# Nanobody design against a bacterial polyketide cyclase-family protein

An arginine gives this site its character: it follows closely behind two neighbouring phenylalanines in one of the target's helices, so a binder meets positive charge right beside a greasy surface. The target is a polyketide cyclase / dehydrase and lipid transport protein from bacteria, and the sequence shown may be one domain of it. The binder is a nanobody. Numbers run sequentially along each chain shown, not by an antibody scheme.

Target sequence: MRRDRKLTIEVSRVAGCDPEAVMDLVRDPATWPRWQPEIVSTDGPAPLEEGDDVYGHASMLGFRVEGHSKTVAVRDDTYEEDVVVGVRMRIVYEVARDDEGRTVVTRRLSALLPGGIAGRVLSFFLKRRLTRMQNGVVEELVRQADGRARPSRRR

Starting nanobody: QVQLQESGGGLVMTGGSLRLSCAVSGRTFNVYIFAWFRQAPGKEREFVSGMVAADGDTYSADSVKDRFTISRDKTKNTVYLQMNSLKPEDTAVYYCAAIALVYDRSSYLPKVPIYWGQGTQVTVSS

Computed backbone of the complex, before any changes:
Amino acid sequence: MRRDRKLTIEVSRVAGCDPEAVMDLVRDPATWPRWQPEIVSTDGPAPLEEGDDVYGHASMLGFRVEGHSKTVAVRDDTYEEDVVVGVRMRIVYEVARDDEGRTVVTRRLSALLPGGIAGRVLSFFLKRRLTRMQNGVVEELVRQADGRARPSRRR
Amino acid sequence: QVQLQESGGGLVMTGGSLRLSCAVSGRTFNVYIFAWFRQAPGKEREFVSGMVAADGDTYSADSVKDRFTISRDKTKNTVYLQMNSLKPEDTAVYYCAAIALVYDRSSYLPKVPIYWGQGTQVTVSS
């Protein structure tokens, strides 16, 4: 029997730029609406550092909601945040080169979904939306990073 | 408050079809999802099918997903459940539900109240 529902989604894509170009976008909340289409607006410092806050608005199931992100960790190849925007989430970006020298962008989203009858119904819709959306988010992040930082070592 | 009233239940033979209606009135601006649930005697109320009010995206329980279809006519303020290929295990009281979102800015987390209709009986005989 479950009290809360946990959803974890991980997506990876290869980028044609250096890891720094991807991290520059991830750490700049003003860019987030350009590669995260559910995000309408953001207000926060750039580049983001551990402890920084981002406030903003997002679209959730067709409704505008307010949200908050706290930067938990920043390293050369990693950005982690705790997010509350209608649902509590942890988001981790890992941007590193693989054994072949390619830049690999990995986004891991862990969400804690509400329990109860209404929450179980919402979790079905959120799970489907978050899964579909995460693939598009990472693809667009890579596309935008590649557009800013050409050419890369990527062949 | 949103108010919901089901109709269209009844007796139907195995393999038959039935369409349930749910008249929607009152405040609907904060309704995120319209849904159908059912409850058989001695069992818990279970999710059947749901629809996002804003864009019409739908999800149905695996046991019914290729037999039942939720739909909505906004001009008539009515939500439907089309039930095809009915089986005796579909026998239950069917409830229309509205899942609303009441946003709490101080916590960034919504309250998610659910509103129920009175239910309509569907009986599938062999």

The arginine is the target's Arg128, next to Arg129 and just after Phe124 and Phe125. In the starting model, the binder's Asp57 and Asp55 (CDR2) formed salt bridges with Arg128 and Arg129, and its Tyr59 lay on the two phenylalanines. Ile33 (CDR1) and Ile99 (CDR3) covered the target's helix around Val121, while Tyr32 (CDR1) sat on Leu61 and Phe63. The rest of CDR3 ran along the target's strands near Glu66, Val84 and Gly86.

Both the structures and the outcomes below were computed by a structure prediction model; nothing has been tested at the bench. Each mutant was compared with the best design so far, called the parent.

## 1. F29K, I33Y and I99V

This mutant carried F29K and I33Y in CDR1 and I99V in CDR3. It ranked far worse, and the parent stayed. Ile33 had rested on the target's Val121, Leu122 and Phe125, and Ile99 on Ala118 and Val121; Phe29 had only grazed Phe63. The model could not place the mutant reliably, so its new contacts cannot be read. A likely contributor was the polar hydroxyl and extra bulk that I33Y brought to an apolar patch, though the three edits were not separated.

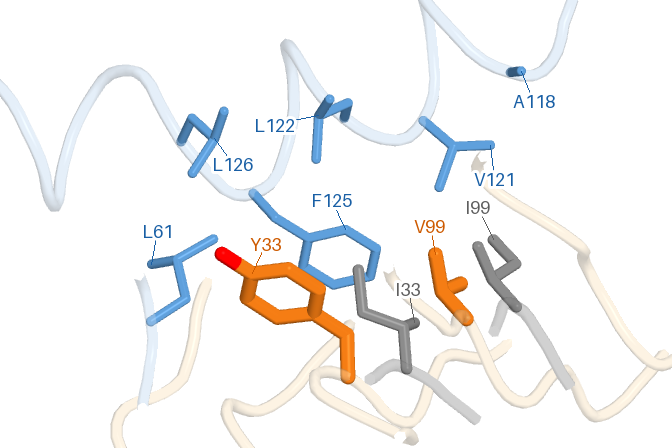
Close-up of I33Y and I99V, with the old side chains in gray, the new ones in orange and the target's Leu61, Ala118, Val121, Leu122, Phe125 and Leu126 in blue. Only one of the repeated predictions is pictured each time, with dashes for its possible hydrogen bonds; a bond that most other predictions lack is treated as absent in the text.

## 2. Y32D, I33F and S107G

Here Y32D and I33F changed CDR1, and S107G changed CDR3. The modelled interaction became far weaker, and the parent was kept. Tyr32 had covered the target's Leu61 and Phe63, Ile33 had covered Val121, Leu122 and Phe125, and Ser107 had made only slight contact with Val84. Again no trustworthy placement emerged. Aspartate's negative charge probably suited the greasy Leu61 and Phe63 poorly, but I33F or S107G may have added to the loss.

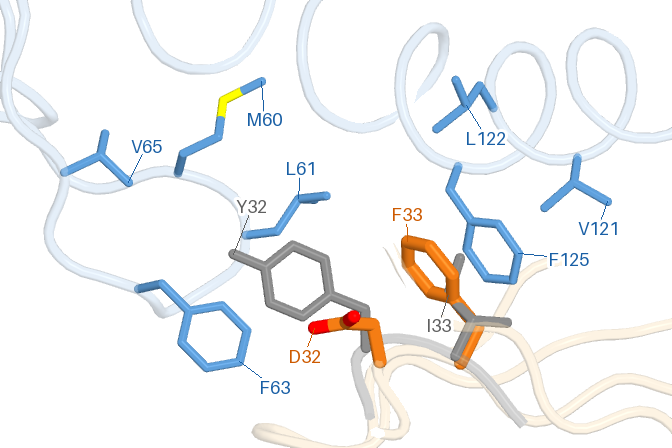
Close-up of I33F and Y32D, with the target's Met60, Leu61, Phe63, Val65, Val121, Leu122 and Phe125.

## 3. G50Y and L109F

The edits were G50Y in CDR2 and L109F in CDR3. Together they were expected to reduce affinity greatly, and the parent remained. Gly50 had lain close to the target's Phe125 with little contact, while Leu109 had covered Val84 and Val87. The mutant's position was too uncertain to interpret. Both edits added a large ring, and crowding is a reasonable guess, but this mutant alone cannot say at which position.

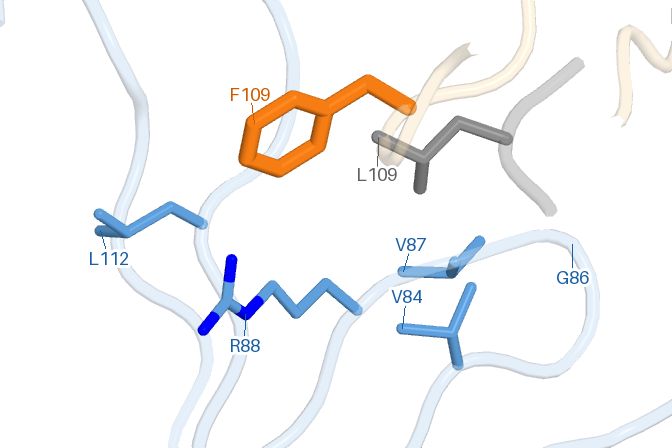
Close-up of L109F, with the target's Val84, Gly86, Val87, Arg88 and Leu112.

## 4. D57N and Y59W

Two CDR2 edits, D57N and Y59W, made up this mutant. It ranked far worse and was dropped. Asp57 had formed a salt bridge with the target's Arg128; Asn57 only brushed Arg129 and Arg132. Trp59 stayed on Phe124 and Phe125, just as Tyr59 had. Further off, the binder's Tyr108 let go of the target's Tyr55, Glu66 and Gly67. The loss of negative charge beside the arginines is the likeliest reason, although Y59W was not tested separately.

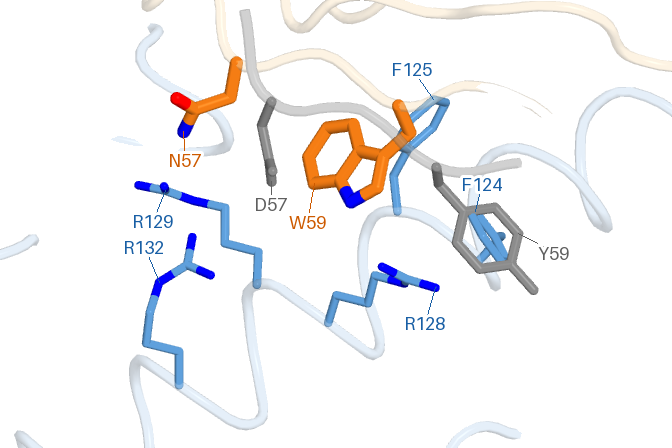
Close-up of Y59W and D57N, with the target's Phe124, Phe125, Arg128, Arg129 and Arg132.

## 5. Y103I, R105I and Y108N

All three edits, Y103I, R105I and Y108N, fell in CDR3. The mutant ranked about level with the parent, which was retained. Tyr103 had touched the target's Val65 and Glu66, with a side-chain hydrogen bond to the backbone of Glu66; Ile103 moved to Gly86. Arg105 had lain on Glu66, and Ile105 held nothing steadily. Tyr108 had spanned Tyr55, Glu66, Gly67, His68 and Val84, with a backbone hydrogen bond to Gly86, whereas Asn108 kept only Val84. So much lost contact would suggest a drop, and the contacts do not explain why none was predicted.

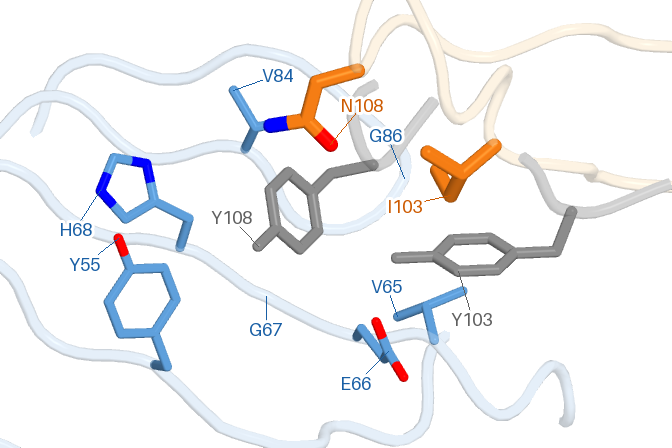
Close-up of Y108N and Y103I, with the target's Tyr55, Val65, Glu66, Gly67, His68, Val84 and Gly86.

## 6. G50F and Y103L

This mutant paired G50F in CDR2 with Y103L in CDR3. It ranked worse, so the parent held its place. Phe50 gained contact with the target's Val121, Phe124 and Phe125, where Gly50 had barely reached Phe125. Leu103 exchanged Val65 and Glu66 for Gly86. The whole binder shifted, and Tyr32 lost Phe63, Phe47 lost Val121 and Val52 lost Leu61. The bulk of Phe50 may have bought its new contacts by displacing these others, but Y103L could also have contributed.

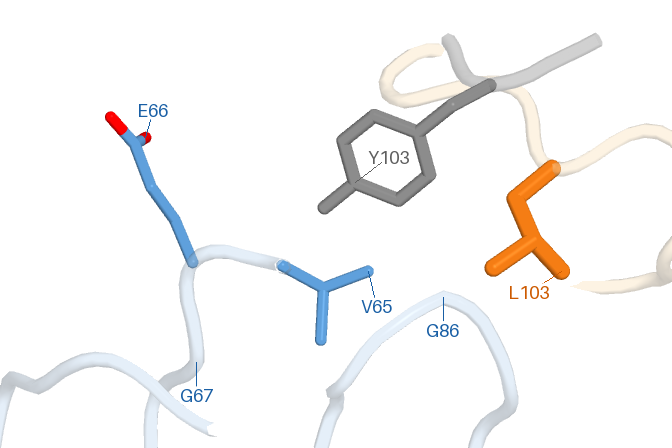
Close-up of Y103L, with the target's Val65, Glu66, Gly67 and Gly86.

## 7. Y59L and S107I

Y59L in CDR2 was combined with S107I in CDR3. There was no real change in rank, and the parent was not replaced. Leu59 still covered the target's Phe124 and Phe125 and also reached Arg128. Ser107 had only skimmed Val84, and Ile107 made no lasting contact. Tyr108 lost Tyr55, Glu66 and Gly67 without a visible penalty. Leucine, being apolar, probably served the two phenylalanines about as well as tyrosine had.

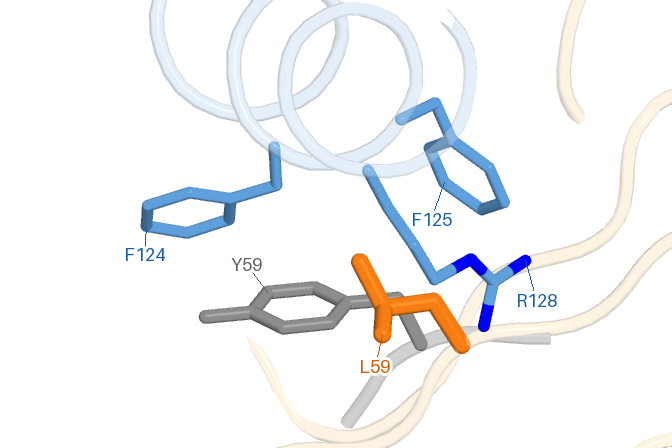
Close-up of Y59L, with the target's Phe124, Phe125 and Arg128.

## 8. I33L and L109F

I33L in CDR1 came with L109F in CDR3. The mutant matched the parent closely and did not displace it. Leu33 kept the target's Val121 and Phe125 but lost Leu122. Phe109 left Val84 and Val87 for Leu112 and Pro114. Leucine is apolar and the same size as isoleucine, which may be why position 33 accepted it. This result also showed that L109F need not be ruinous, which points some suspicion at G50Y in mutant 3.

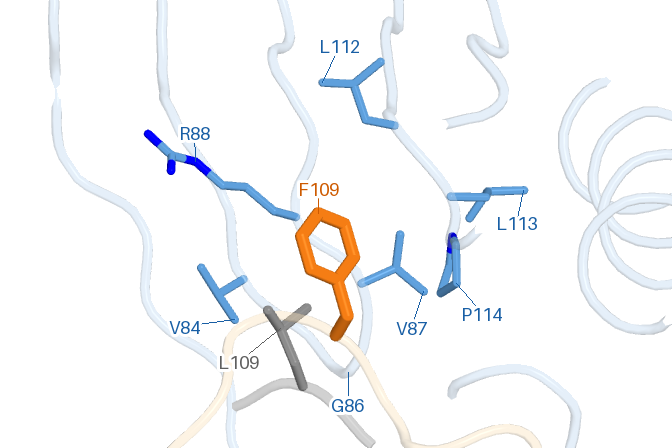
Close-up of L109F, with the target's Val84, Gly86, Val87, Arg88, Leu112, Leu113 and Pro114.

## 9. G50F, P110Q and V112L

G50F in CDR2 was joined by P110Q and V112L in CDR3. The modelled interaction got weaker, and the parent stayed in place. Phe50 again touched the target's Val121, Phe124 and Phe125. Pro110 had rested on Gly86, but Gln110 found no stable partner. Leu112 kept Ala118 and Leu122 and added Pro114. Elsewhere, Asp57 lost its salt bridge with Arg128. That lost charge pairing may account for part of the drop, but the edit behind it cannot be identified.

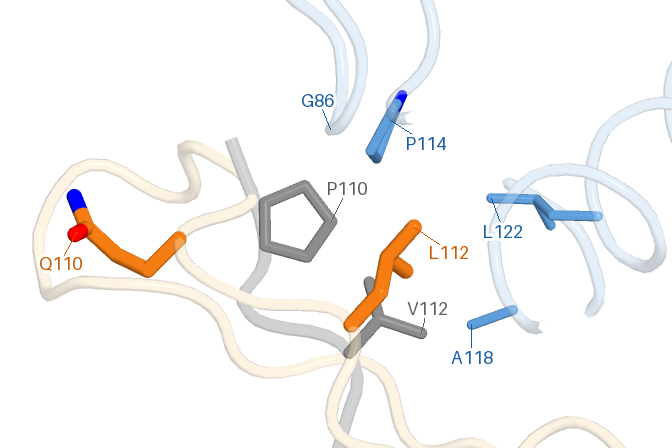
Close-up of V112L and P110Q, with the target's Gly86, Pro114, Ala118 and Leu122.

## 10. Y103F and L109T

Both edits, Y103F and L109T, were in CDR3. The mutant ranked better and became the new parent, carrying Phe103 and Thr109 forward. Tyr103 had used its side chain to hydrogen-bond the backbone of the target's Glu66; Phe103 gave that up and lay on Val84. Thr109 lost Leu109's hold on Val84 and Val87 and gained nothing steady. Phenylalanine keeps the ring without the polar hydroxyl, which may suit an apolar neighbour such as Val84. The contacts do not show what L109T contributed.

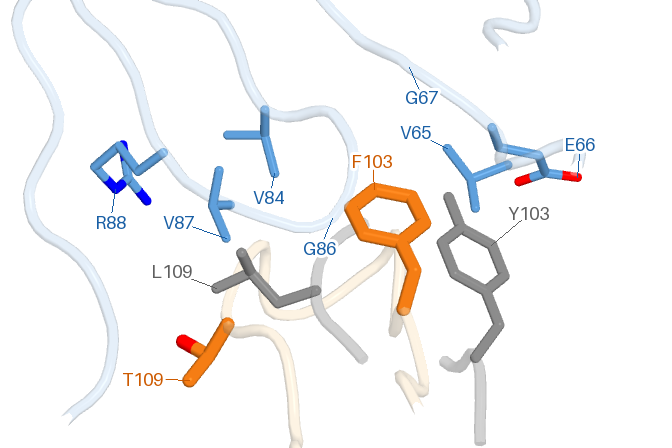
Close-up of Y103F and L109T, with the target's Val65, Glu66, Gly67, Val84, Gly86, Val87 and Arg88.

## 11. Y32E and G50M

Y32E in CDR1 and G50M in CDR2 were made on the new parent. They were expected to reduce affinity sharply, and the parent was kept. Tyr32 had by now covered the target's Met60, Leu61 and Phe63, while Gly50 still hardly met Phe125. The mutant had no dependable placement. As with Y32D earlier, a negative charge facing apolar side chains is the probable problem, though G50M may share the blame.

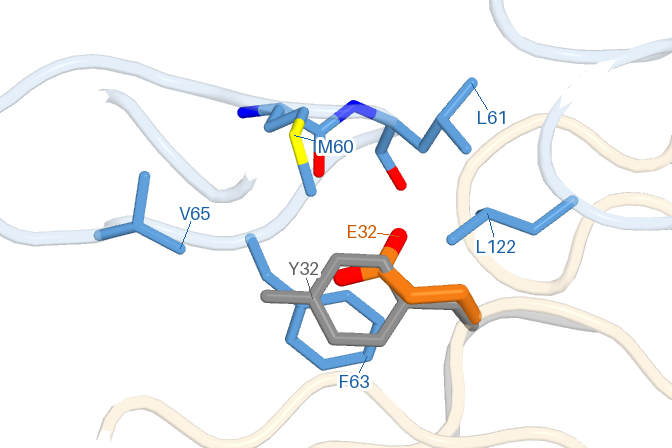
Close-up of Y32E, the mutant laid onto the earlier design's pose, with the target's Met60, Leu61, Phe63, Val65 and Leu122.

## 12. Y59E and I114L

This mutant had Y59E in CDR2 and I114L in CDR3. It ranked worse, leaving the parent unchanged. Glu59 still touched the target's Phe124 and Phe125 and gained a salt bridge with Arg128. Leu114 kept Ala118 and added Ile117. Both edited positions therefore gained contact, which does not explain the decline. One possibility is the cost of placing a charge against two phenylalanines.

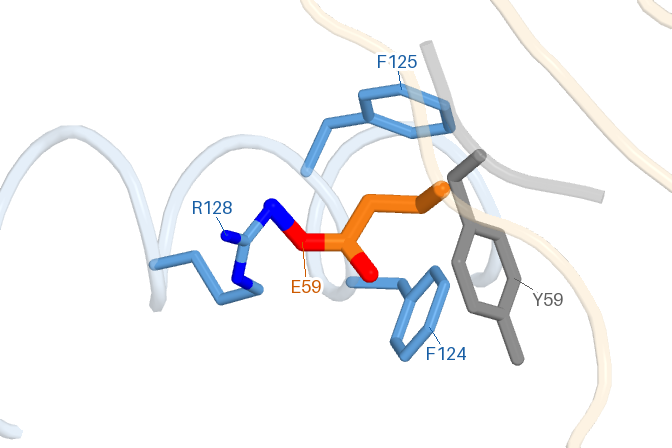
Close-up of Y59E, with the target's Phe124, Phe125 and Arg128.

## 13. G50L and Y108T

G50L in CDR2 was paired with Y108T in CDR3. The result ranked far worse, and the parent survived. Leu50 made firmer contact with the target's Phe125 than Gly50 had. Tyr108 had covered Val84, with a backbone hydrogen bond to Arg88; Thr108 kept a backbone bond to Arg88 and touched that residue, but lost Val84. Threonine's smaller side chain probably covered less of the surface, while the added bulk at position 50 remains a second suspect.

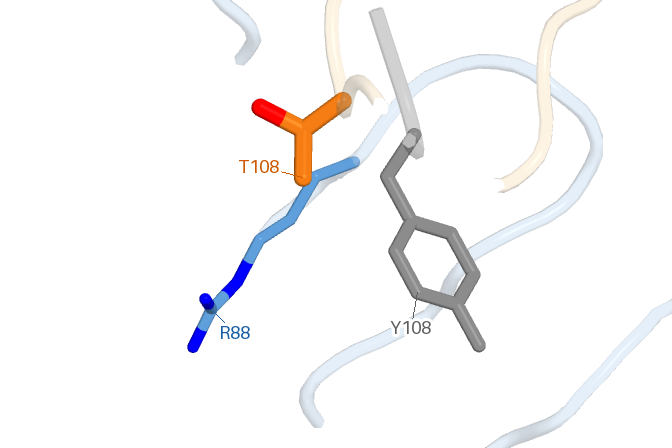
Close-up of Y108T, the old binder laid onto the new pose, with the target's Arg88.

## 14. Y32V and D104V

Y32V in CDR1 and D104V in CDR3 formed this mutant. The modelled interaction got stronger, and it took over as parent with Val32 and Val104. Val32 kept the target's Leu61 and Phe63 but gave up Met60. Position 104 had no steady contact before or after, so its part is unexplained. Ile33 recovered Val121 and Leu122, and Phe37 recovered Val121. A small, wholly apolar side chain plausibly suited this patch, in contrast to the acids tried there.

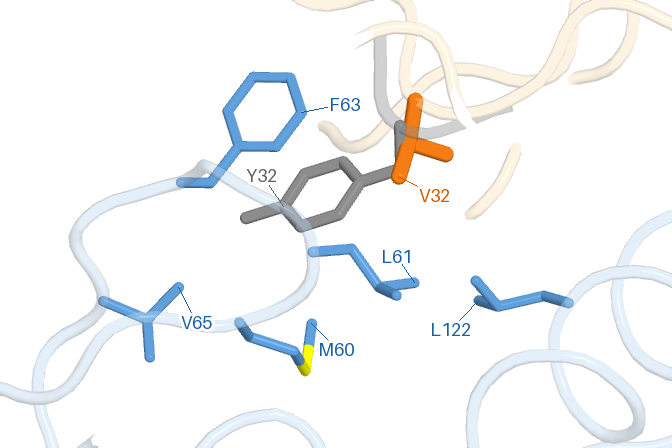
Close-up of Y32V, with the target's Met60, Leu61, Phe63, Val65 and Leu122.

## 15. I99V, F103D and I114L

I99V, F103D and I114L all altered CDR3. The mutant ranked far worse, and the parent stood. Val99 kept the target's Val121 but lost Ala118. Phe103 had lain on Val65, whereas Asp103 touched nothing steadily. Leu114 held Ala118 and added Ile117. The binder's Asp57 also lost its salt bridge with Arg129. Replacing an apolar ring with a charged side chain beside Val65 is the likeliest fault, but the other two edits cannot be cleared.

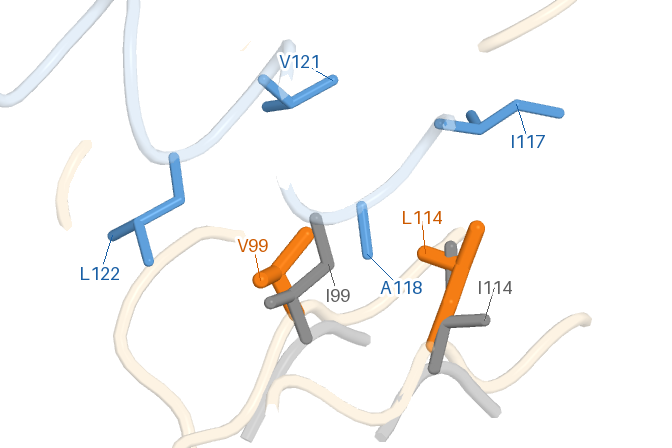
Close-up of I99V and I114L, with the target's Ile117, Ala118, Val121 and Leu122.

## 16. D57Q and Y59F

The CDR2 edits D57Q and Y59F were tried together. They were predicted to weaken binding greatly, and the parent was retained. Asp57 had formed salt bridges with the target's Arg128, Arg129 and Arg132; Gln57 had only light contact with these and Phe125. Phe59 kept both Phe124 and Phe125. Glutamine is neutral, so lost charge pairing is again the probable cause, in line with D57N.

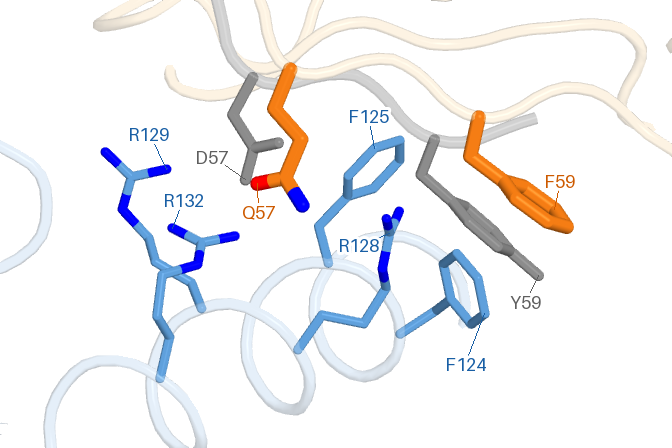
Close-up of D57Q and Y59F, with the target's Phe124, Phe125, Arg128, Arg129 and Arg132.

## 17. M51F, P110W and V112I

M51F in CDR2 was combined with P110W and V112I in CDR3. The mutant ranked better and replaced the parent, with all three edits kept. Pro110 had touched only the target's Gly86; Trp110 covered Met60, Val65, Gly86, Val87, Leu122 and Leu126, with a backbone hydrogen bond to Gly86. Ile112 kept Ala118 and Leu122 and added Pro114. Phe51, like Met51, had slight contact with Phe125. Nearby, the binder's Arg105 gained a salt bridge with Glu66. Tryptophan's large apolar surface probably helped most, though no mutant isolated it.

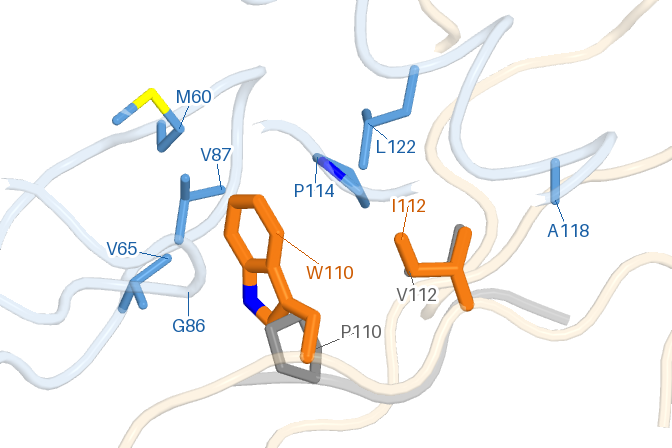
Close-up of P110W and V112I, with the target's Met60, Val65, Gly86, Val87, Pro114, Ala118 and Leu122.

## The best design

Mutant 17 was the overall best, and it ranked far better than the starting nanobody. Its predicted interface was confident, but whether it binds is unknown. It differed from the start by Y32V, M51F, Y103F, D104V, L109T, P110W and V112I.

Final nanobody: QVQLQESGGGLVMTGGSLRLSCAVSGRTFNVVIFAWFRQAPGKEREFVSGFVAADGDTYSADSVKDRFTISRDKTKNTVYLQMNSLKPEDTAVYYCAAIALVFVRSSYTWKIPIYWGQGTQVTVSS

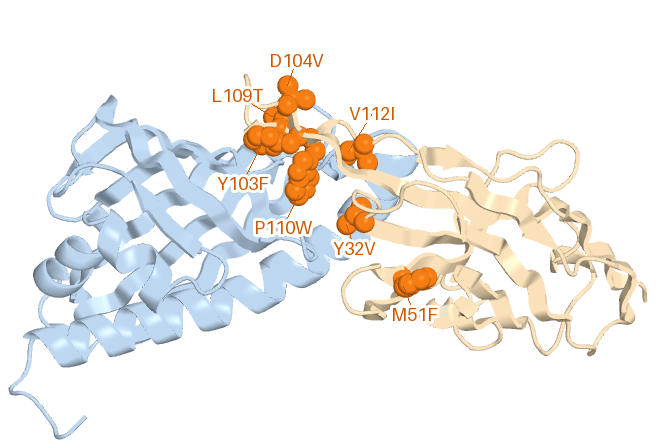
The whole final complex, with the target in pale blue, the binder in pale orange and the side chains that differ from the start as orange spheres.

## What this target wants from a binder

The predictions favor negative charge facing the target's arginines. Binder position 57 should stay aspartate: both neutral replacements came in mutants that ranked far worse, each alongside a change at position 59. Asp55, never edited, also kept a salt bridge with Arg129 in the final model. At position 59, an apolar or aromatic side chain should cover the target's Phe124 and Phe125. Leucine was tolerated there, while glutamate came with a decline despite its new salt bridge.

CDR1 needs apolar side chains. At position 32, valine was favored and both acids accompanied large losses. At position 33, isoleucine or leucine looked suitable, while the aromatic replacements appeared only in mutants that fared far worse.

In CDR3, the predictions favor phenylalanine at 103, tryptophan at 110 and isoleucine at 112, covering the target's strands and the neighbouring helix. Aspartate at 103 and glutamine at 110 are best avoided. Isoleucine is the safer choice at 99 and 114, since every change there came in a mutant that ranked lower. Tyrosine at 108 spans much of the strand surface in the final model, yet asparagine was once tolerated, so its importance is less certain.

Position 50 is best left as glycine. Tyrosine, phenylalanine, methionine and leucine all appeared in lower-ranking mutants, even when they gained contacts. Each had partner edits, so the case against bulk there is consistent but not proven. More contact did not by itself mean a better prediction; what mattered more was apolar cover over greasy patches, and negative charge kept for the arginines.